The target was the Peptidase M15A C-terminal domain-containing protein.

Target sequence: MKGGVYRMLTKYFTIKELSHSDTAVARGIDNTPTGEVVHNLTELVENVLDPLREKYGKPIRVSSGYRSAVLNRSVNGATSSQHLLGQAADITVGSKEGNRRLFEIIRKELPFDQLIDEKDFSWVHVSFRTGKNRKQVLKL

Starting antibody Fv, numbered sequentially along each chain: VH: QVQLVQSGAEVKKPGSSVKVSCKASGYTFTDYDMSWVRQAPGQGLEWIGGIIILINLINYNAKFQGRVTITVDKSTTTAYMELSSLRSEDTAVYFCARLEQGDYGPGMDVWGQGTTVTVSS VL: DIQMTQSPSSLSASVGDRVTITCKASQSVRKYLAWYQQKPGKAPKFLIYAVKFLHSGVPDRFSGSGSGTDFTLTISSLQPEDFATYFCQQNNSDPTTFGQGTKLEIK

A model of the two together, with the target as the first chain:
């Protein structure tokens, strides 16, 4: 079955899920990823999100994955945001304590480019770049 | 080493066009955005526009929309900025600068040496 | 467009002095605020991102603080190489904009 997604991601996350935005739906914004973005989202899922979900052991919600340029402006995203490239996801398990655990699993056990806590573990921002990860940790 | 090398100084007449080149070396060209910024004599910095090279996404400052064209050649790792319908107030030093992608990420971490464009009648 | 206003426009100081430069945004830029140093005839040099994080190789005598609309660059003990013009930049909203600059001169 090919419902607009070129390939299924491995265990837990799909391209559709990582490109879905309630804001995009509400505002009529096309947030369909291109080939390079699909590749980058696949790398993020395979190297970070699927392993994280396995280690955490419970569902993890992607609140934001890929953002088109129009969507990124609509949500006041950074002009150089890795969401524009499909390299980043904002994730949550619905509690600050659970999000702190996600953050620590990533920091200690998984590869990443940026790992950001923006608002006392209200969500976790993680990014990945094959072969070019900075392993930059920011607590803002 | 990482560097951006720009084309040489230009003297232009009003109404003409200028195309400035910016050759990147020492890094993977598609891993960074490229921005163009100018600085008029004795003045501050003004962003002209930029390109996310990996996905060929170009964004212009509305002030320059319609007069500026930003392009890249991935095979030569060279970025270009062309400004048309030149006026005397376009006299400035024009810089290319690379920008690493990221939320709260670095700013323009490597700059070209600058290209002086003088528009005189 | 978001206007970035720096204060002072220029100042004179001596080696060893502590210097503070401010940058005000016309509306909130959250923490999308960077600082640059520029010497005459040279391209700007990147100093600080996200208000307070030093770029690689920047001496720790440089520091940044602030949020929202009000930001500060501090040089704790001036060195001879620090005499330059300093710019802030917001990257919260398109177009990215710079402050007009603060020229730091030797007294």
């Amino acid at each position: 079955m090919k419902g607009g997604v070129y390939r299924m991601l491995t265990k837990y996350f799909t391209i559709k899920e990582l490109s879905h935005s309630d804001t995009a739906v509400a505002r009529g914004i096309d947030n369909t990823p291109t080939g390079e973005v699909v590749h980058n989202l696949t790398e993020l899922v395979e190297n970070v999100l699927d392993p994280l979900r396995e280690k955490y052991g419970k569902p993890i919600r992607v609140s934001s994955g890929y953002r088109s340029a129009v969507l990124n402006r609509s949500v006041n995203g950074a002009t150089s945001s890795q969401h524009l490239l499909g390299q980043a996801a904002d994730i949550t398990v619905g509690s600050k304590e659970g999000n702190r655990r996600l953050f620590e699993i990533i920091r200690k056990e998984l590869p990443f480019d940026q790992l950001i806590d923006e608002k006392d573990f209200s969500w976790v921002h993680v990014s990945f770049r094959t072969g070019k990860n900075r392993k930059q940790v920011l607590k803002l | 080493q990482v560097q951006l090398v720009q084309s040489g100084a230009e003297v232009k007449k009003p109404g003409s066009s200028v195309k400035v080149s910016c050759k990147a070396s020492g890094y993977t060209f598609t891993d960074y955005d490229m921005s163009w910024v100018r600085q008029a004599p004795g003045q501050g910095l003004e962003w002209i526009g930029g390109i996310i090279i990996l996905i060929n996404l170009i964004n212009y400052n509305a002030k320059f929309q319609g007069r500026v064209t930003i392009t890249v050649d991935k095979s030569t790792t060279t970025a270009y900025m062309e400004l048309s319908s030149l006026r005397s107030e376009d006299t400035a030093v024009y810089f290319c600068a690379r920008l690493e992608q990221g939320d709260y990420g670095p700013g323009m971490d490597v700059w070209g040496q600058g290209t002086t464009v003088t528009v005189s009648s | 467009d978001i206007q970035m206003t720096q204060s002072p426009s220029s100042l004179s100081a001596s080696v060893g002095d502590r210097v503070t430069i401010t940058c005000k945004a016309s509306q909130s830029v959250r923490k999308y605020l960077a600082w640059y140093q520029q010497k005459p005839g040279k391209a700007p040099k990147f100093l600080i991102y996200a208000v307070k994080f030093l770029h690689s190789g920047v001496p720790d005598r440089f520091s940044g603080s602030g949020s929202g609309t009000d930001f500060t660059l501090t040089i704790s003990s001036l060195q001879p190489e620090d005499f330059a013009t300093y710019f802030c930049q917001q990257n919260n909203s398109d177009p990215t904009t710079f402050g007009q600059g603060t020229k730091l001169e030797i007294k």

All structures and changes in binding described here were predicted by computation, and none was confirmed by experiment.

The first variant combined heavy-chain Q101->M with light-chain D94->Y and was predicted to stabilize the complex greatly relative to the starting design. In CDR-H3, M101 kept the glutamine's packing against target L85 and its backbone hydrogen bond to target R134, and added packing against target S80. In CDR-L3, Y94 lay against target T79, as the aspartate had. New hydrogen bonds also formed to target N76 and S80. Methionine plausibly suited the leucine better than a polar amide did, and tyrosine could cover the threonine without burying a charge, but their contributions could not be separated. This variant became the reference.

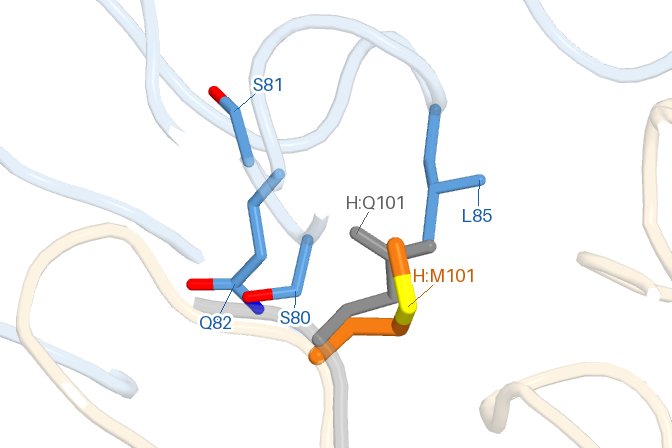
Heavy-chain Q101->M beside target S80, S81, Q82 and L85, with the old side chain in gray, the new one in orange and target residues in blue. Here and below, any dashes link polar atoms that lie close in one sampled model; the description keeps to bonds found in a majority of the models.

Heavy-chain G105->A and light-chain T96->W together were predicted to stabilize the complex further. Neither glycine nor alanine at CDR-H3 position 105 made lasting contact with the target. In CDR-L3, T96 had made none either, whereas W96 both packed against target T79 and hydrogen-bonded to it. The large indole, with its flat face and NH donor, seemed well matched to a partly polar threonine, although the alanine may also have helped by stiffening its loop. Both mutations were carried into the new reference.

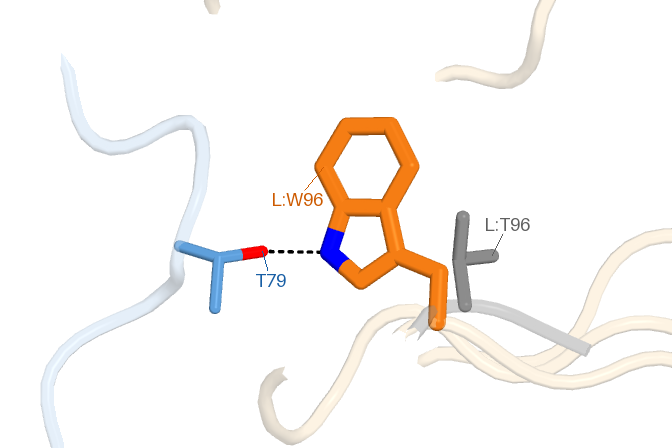
Light-chain T96->W beside target T79.

Heavy-chain E100->T with heavy-chain P106->E, both in CDR-H3, was predicted to destabilize the complex. E100 had formed salt bridges with target R129 and R134, and the short, neutral threonine lost both. E106 made hydrogen bonds to target T79 and S80, where proline had made no steady contact. These apparently did not make up for removing the charge beside the arginines, and the reference was kept.

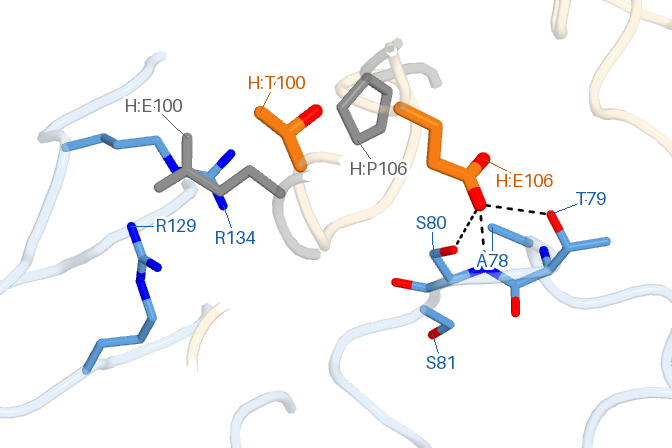
Heavy-chain P106->E and E100->T with target T79, S80, R129 and R134.

Pairing heavy-chain G102->D with heavy-chain P106->A left predicted stability about the same. D102 preserved the glycine's backbone hydrogen bonds to target S80 and added a hydrogen bond to target Q114 and a salt bridge to target R134. A106 only grazed target S80, and light-chain Y49 lost its hydrogen bond to target Q136. The cost of stripping water from another carboxylate may have cancelled the gains. Neither mutation was adopted.

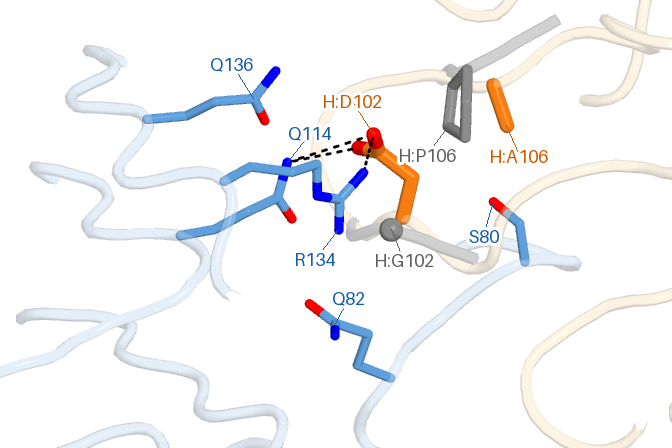
Heavy-chain G102->D and P106->A with target S80, Q114, R134 and Q136.

Heavy-chain I52->F and heavy-chain Y104->V were predicted, as a pair, neither to stabilize nor to destabilize the complex. In CDR-H2, F52 packed against target L84, which isoleucine had only brushed. In CDR-H3, V104 retained the tyrosine's contacts with target L138 and L140, reached target I116 and made a backbone hydrogen bond to target Q114. Both sites seemed to accept a different hydrophobic shape without clear benefit, so the reference stood.

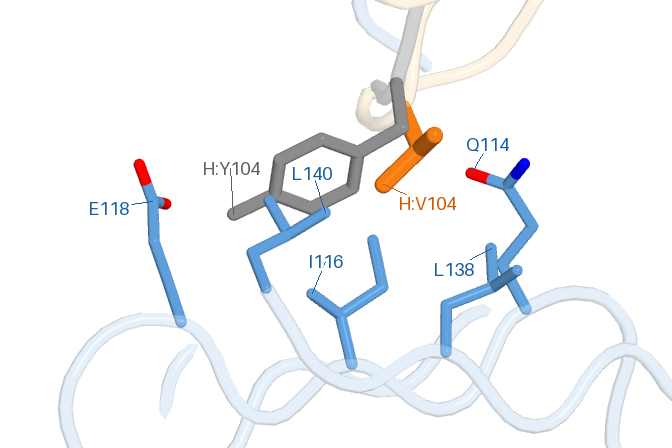
Heavy-chain Y104->V among target Q114, I116, L138 and L140.

A variant with heavy-chain L54->H and light-chain S93->A also showed no clear change in predicted stability. H54, in CDR-H2, rested against target E36 and L85 as leucine had, and added a hydrogen bond to target N40. CDR-L3 position 93 scarcely reached target T79 with either side chain. The histidine may simply have traded some hydrophobic burial for a polar bond. The mutations were not retained.

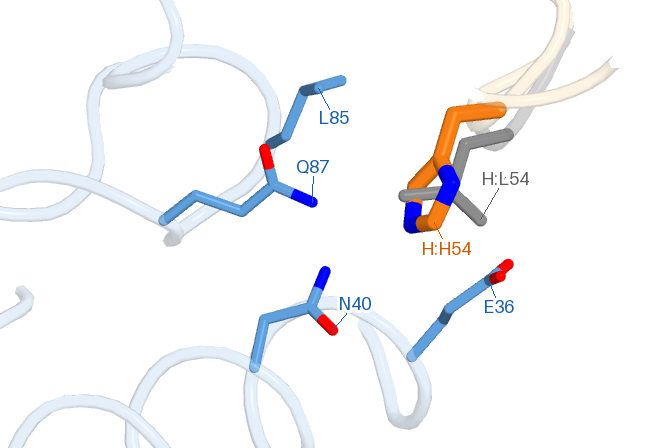
Heavy-chain L54->H near target E36, N40 and L85.

Heavy-chain M101->Q and light-chain Y94->D, which restored the starting residues, were predicted to destabilize the complex greatly. Q101 still touched target L85 but no longer packed against target S80, and D94 replaced the aromatic packing on target T79 with a hydrogen bond. Heavy-chain contacts with target L84 and L138 also disappeared. The methionine and tyrosine pair thus still mattered with light-chain W96 present, and it stayed in the reference.

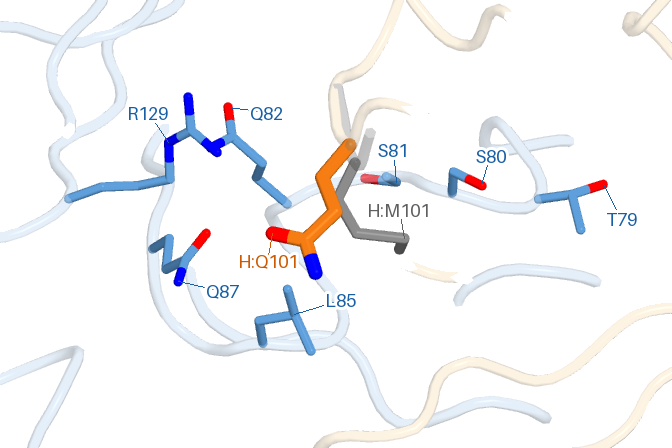
Heavy-chain M101->Q near target S80, Q82 and L85.

Combining heavy-chain Y104->V with light-chain N91->T had little predicted effect on the complex. Valine again added target I116 to the contacts with target L138 and L140, and its backbone bonded to target Q114. In CDR-L3, T91 kept the asparagine's hydrogen bond to target T79. That bond came from the binder's backbone, which probably explained why the side chain could be exchanged. The reference was unchanged.

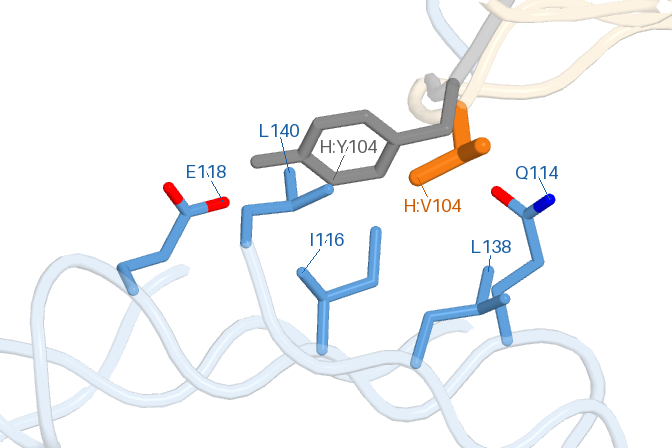
Heavy-chain Y104->V with target Q114, I116, E118, L138 and L140.

Light-chain R30->D together with light-chain Y94->N was predicted to be strongly destabilizing. In the reference, R30 of CDR-L1 had packed against target N76 and hydrogen-bonded to its side chain and backbone, while Y94 had covered target T79. The variant could not be placed reliably on the target, so its contacts were unknown. Losing both a long hydrogen-bond donor and an aromatic ring may have loosened the light chain's hold on this target loop. Both mutations were dropped.

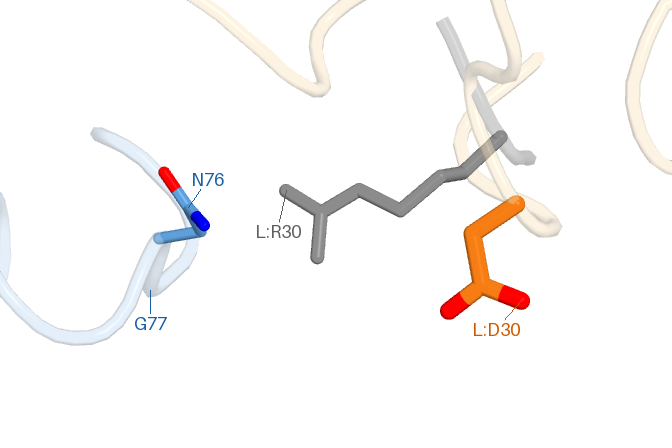
Light-chain R30->D with target N76 and G77.

Heavy-chain M101->I with heavy-chain Y104->N likewise gave a large predicted destabilization. I101 kept target L85 and the backbone bond to target R134, but packed against target Q82 in place of S80. N104 hydrogen-bonded to target Q114 and still touched target L138, but lost target L140. Since valine had been tolerated at 104, a polar amide was probably a poor partner for these leucines, though branching at 101 could also have been responsible. The variant was set aside.

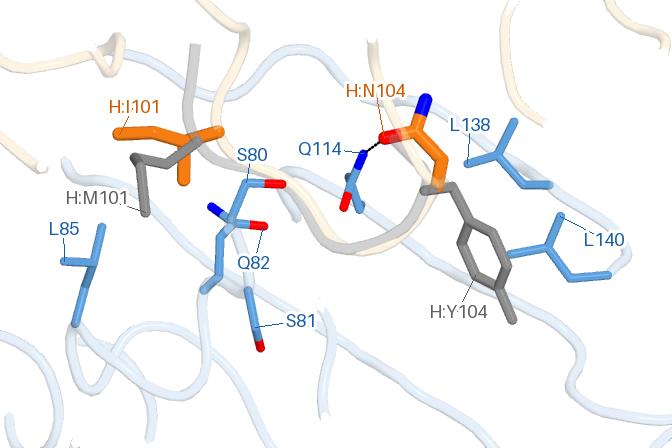
Heavy-chain M101->I and Y104->N with target S80, Q82, L85, Q114, L138 and L140.

Heavy-chain I55->L and heavy-chain E100->S were predicted to destabilize the complex severely. In CDR-H2, L55 held on to target L85 but lost the isoleucine's contact with target L84, and nearby heavy-chain L57 came away from target A69. S100 could not replace the salt bridges to target R129 and R134. The missing charge was a likely cause, perhaps compounded by looser CDR-H2 packing, and neither mutation was kept.

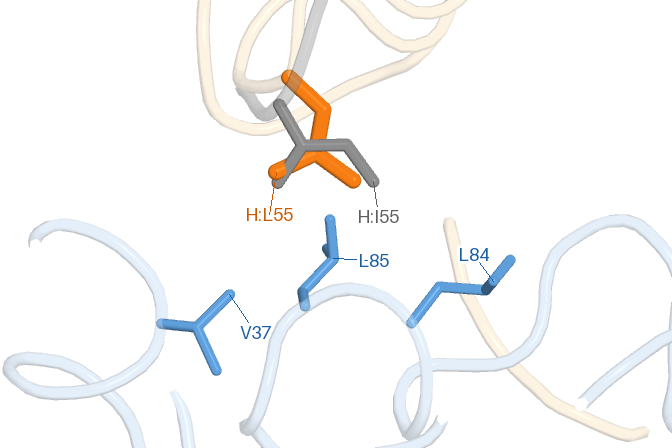
Heavy-chain I55->L near target V37, L84 and L85.

When heavy-chain E100->T was paired with light-chain Y94->L, the complex was predicted to be much less stable. T100 had no persistent target contact, leaving both target arginines without their glutamate partner. L94 still packed against target T79. The penalty exceeded that of the earlier E100->T variant, so leucine may have been an inadequate substitute for the ring, or heavy-chain E106 may have offered some compensation there. The reference remained in place.

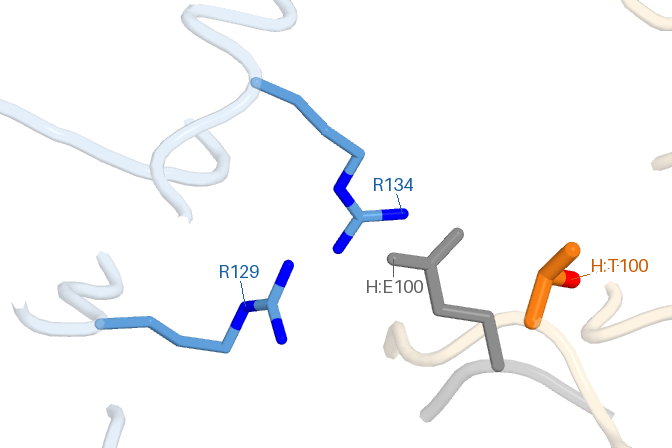
Heavy-chain E100->T facing target R129 and R134.

Heavy-chain G102->A plus light-chain Y94->T was predicted to destabilize the complex sharply. A102 kept the backbone-to-backbone bond with target S80 but lost the glycine's other hydrogen bond to that residue. T94 hardly reached target T79, against which tyrosine had packed. Because aspartate had been tolerated at heavy-chain 102, glycine did not appear essential, which pointed tentatively to the smaller side chain at light-chain 94. New heavy-chain contacts with target K132 did not rescue the variant, and it was discarded.

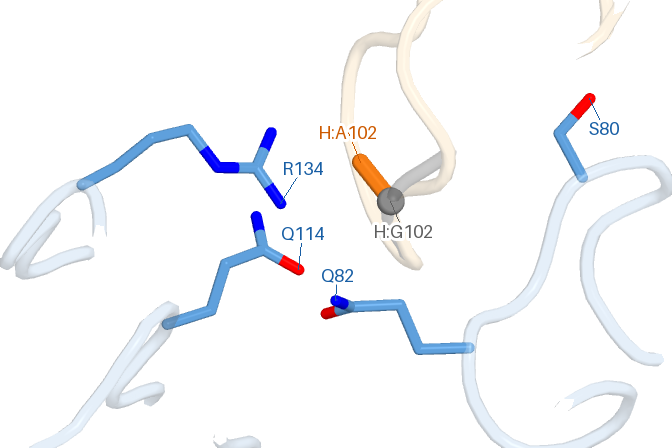
Heavy-chain G102->A with target S80, Q82, Q114 and R134.

The variant carrying heavy-chain P106->T and light-chain Y94->D was predicted to destabilize the complex. Unlike proline, T106 packed against target S80 and hydrogen-bonded to it, but D94 made only glancing contact with target T79. Light-chain R30 also lost a hydrogen bond to target N76. The added polar contact seemed insufficient to offset the loss of the tyrosine, and the reference was retained.

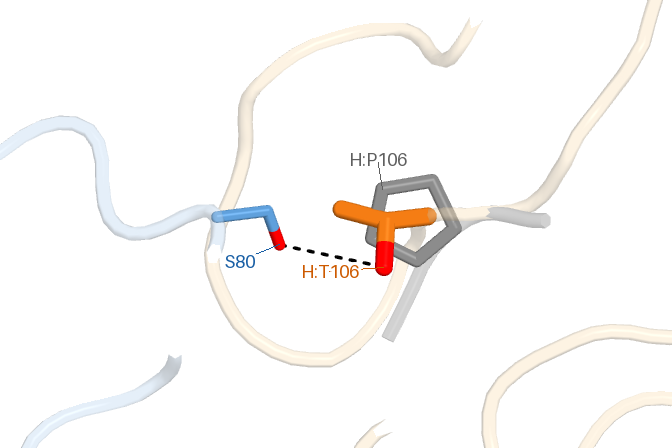
Heavy-chain P106->T beside target S80.

Heavy-chain T28->Q with heavy-chain L57->Y was predicted to be roughly neutral. In CDR-H1, Q28 gave up the threonine's faint contact with target K132. In CDR-H2, Y57 kept the leucine's packing on target A69 and added a hydrogen bond to target R73, while heavy-chain I55 lost target L85. Polar gains and lost packing may have balanced out. Neither mutation was carried forward.

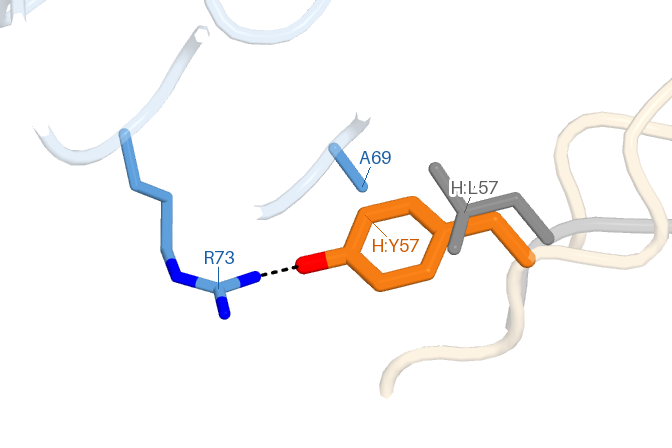
Heavy-chain L57->Y near target A69 and R73.

Heavy-chain L54->V and light-chain Y32->W together lowered the predicted stability of the complex. V54 still packed against target E36 and L85, and W32, in CDR-L1, still lay against target A78, so the direct contacts did not explain the result. Light-chain R30 and Y49 lost hydrogen bonds to target N76 and Q136, respectively, possibly because the altered side-chain sizes shifted the fit. The variant was not adopted.

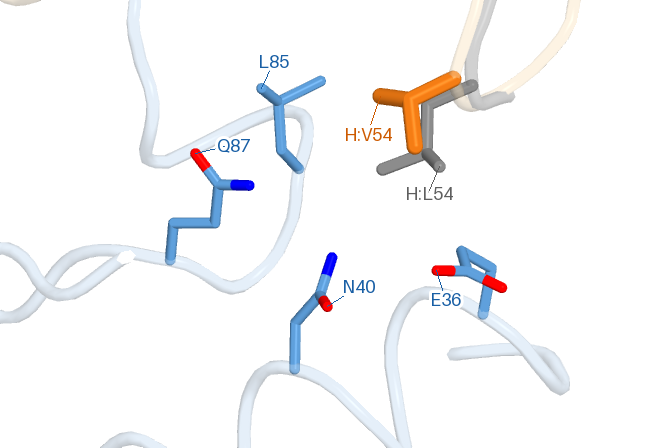
Heavy-chain L54->V with target E36, N40, L85 and Q87.

Heavy-chain E100->W combined with light-chain R30->D was predicted to destabilize the complex greatly. No dependable bound arrangement emerged, so only the old contacts offered clues. Tryptophan put a bulky neutral ring where glutamate had paired with target R129 and R134, and aspartate lacked the reach and donor groups that arginine had presented to target N76. Either could have contributed, and both were rejected.

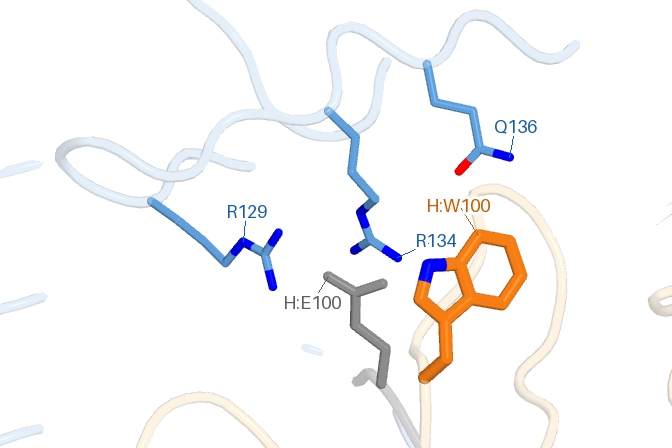
Heavy-chain E100->W, overlaid on the reference pose, with target R129, R134 and Q136.

The best design overall was the reference established by the second variant, carrying heavy-chain Q101->M and G105->A and light-chain D94->Y and T96->W. Its interface was modelled with confidence, and its complex was predicted to be far more stable than that of the starting design.

Final sequence: VH: QVQLVQSGAEVKKPGSSVKVSCKASGYTFTDYDMSWVRQAPGQGLEWIGGIIILINLINYNAKFQGRVTITVDKSTTTAYMELSSLRSEDTAVYFCARLEMGDYAPGMDVWGQGTTVTVSS VL: DIQMTQSPSSLSASVGDRVTITCKASQSVRKYLAWYQQKPGKAPKFLIYAVKFLHSGVPDRFSGSGSGTDFTLTISSLQPEDFATYFCQQNNSYPWTFGQGTKLEIK

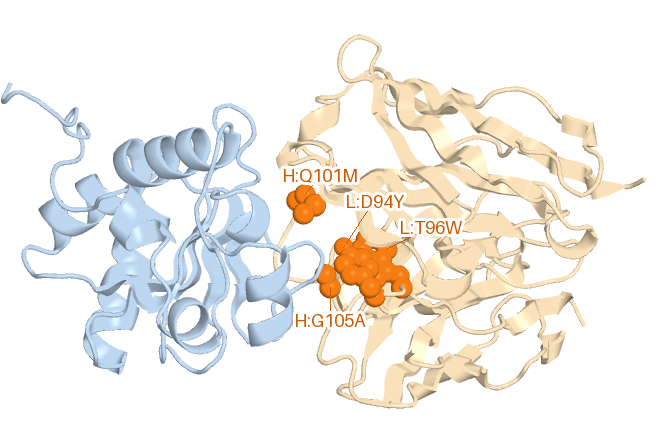
The whole final complex, with the target in pale blue, the binder in pale orange and side chains that differ from the start as orange spheres.

The predictions favored a binder that paired an acidic side chain with target R129 and R134 and packed closely around target T79 and S80, although paired mutations left each position's role an inference. In the heavy chain, this meant glutamate at 100, a flexible hydrophobic methionine at 101, a backbone at 102 able to bond to target S80, and tyrosine or valine at 104 against target L138 and L140. Heavy-chain L54 and I55 covered target L84 and L85 between them, and heavy-chain D103, which was never varied, engaged target S81 and H125. In the light chain, the favored residues were aromatics at 94 and 96 against target T79 and arginine at 30 beside target N76.

The predictions disfavored every variant that replaced heavy-chain E100 or M101, or light-chain R30 or Y94. Extra polar contacts from heavy-chain 54, 57, 102 or 106 brought no net predicted gain in the combinations tried, and did not justify giving up the salt bridges or the aromatic packing.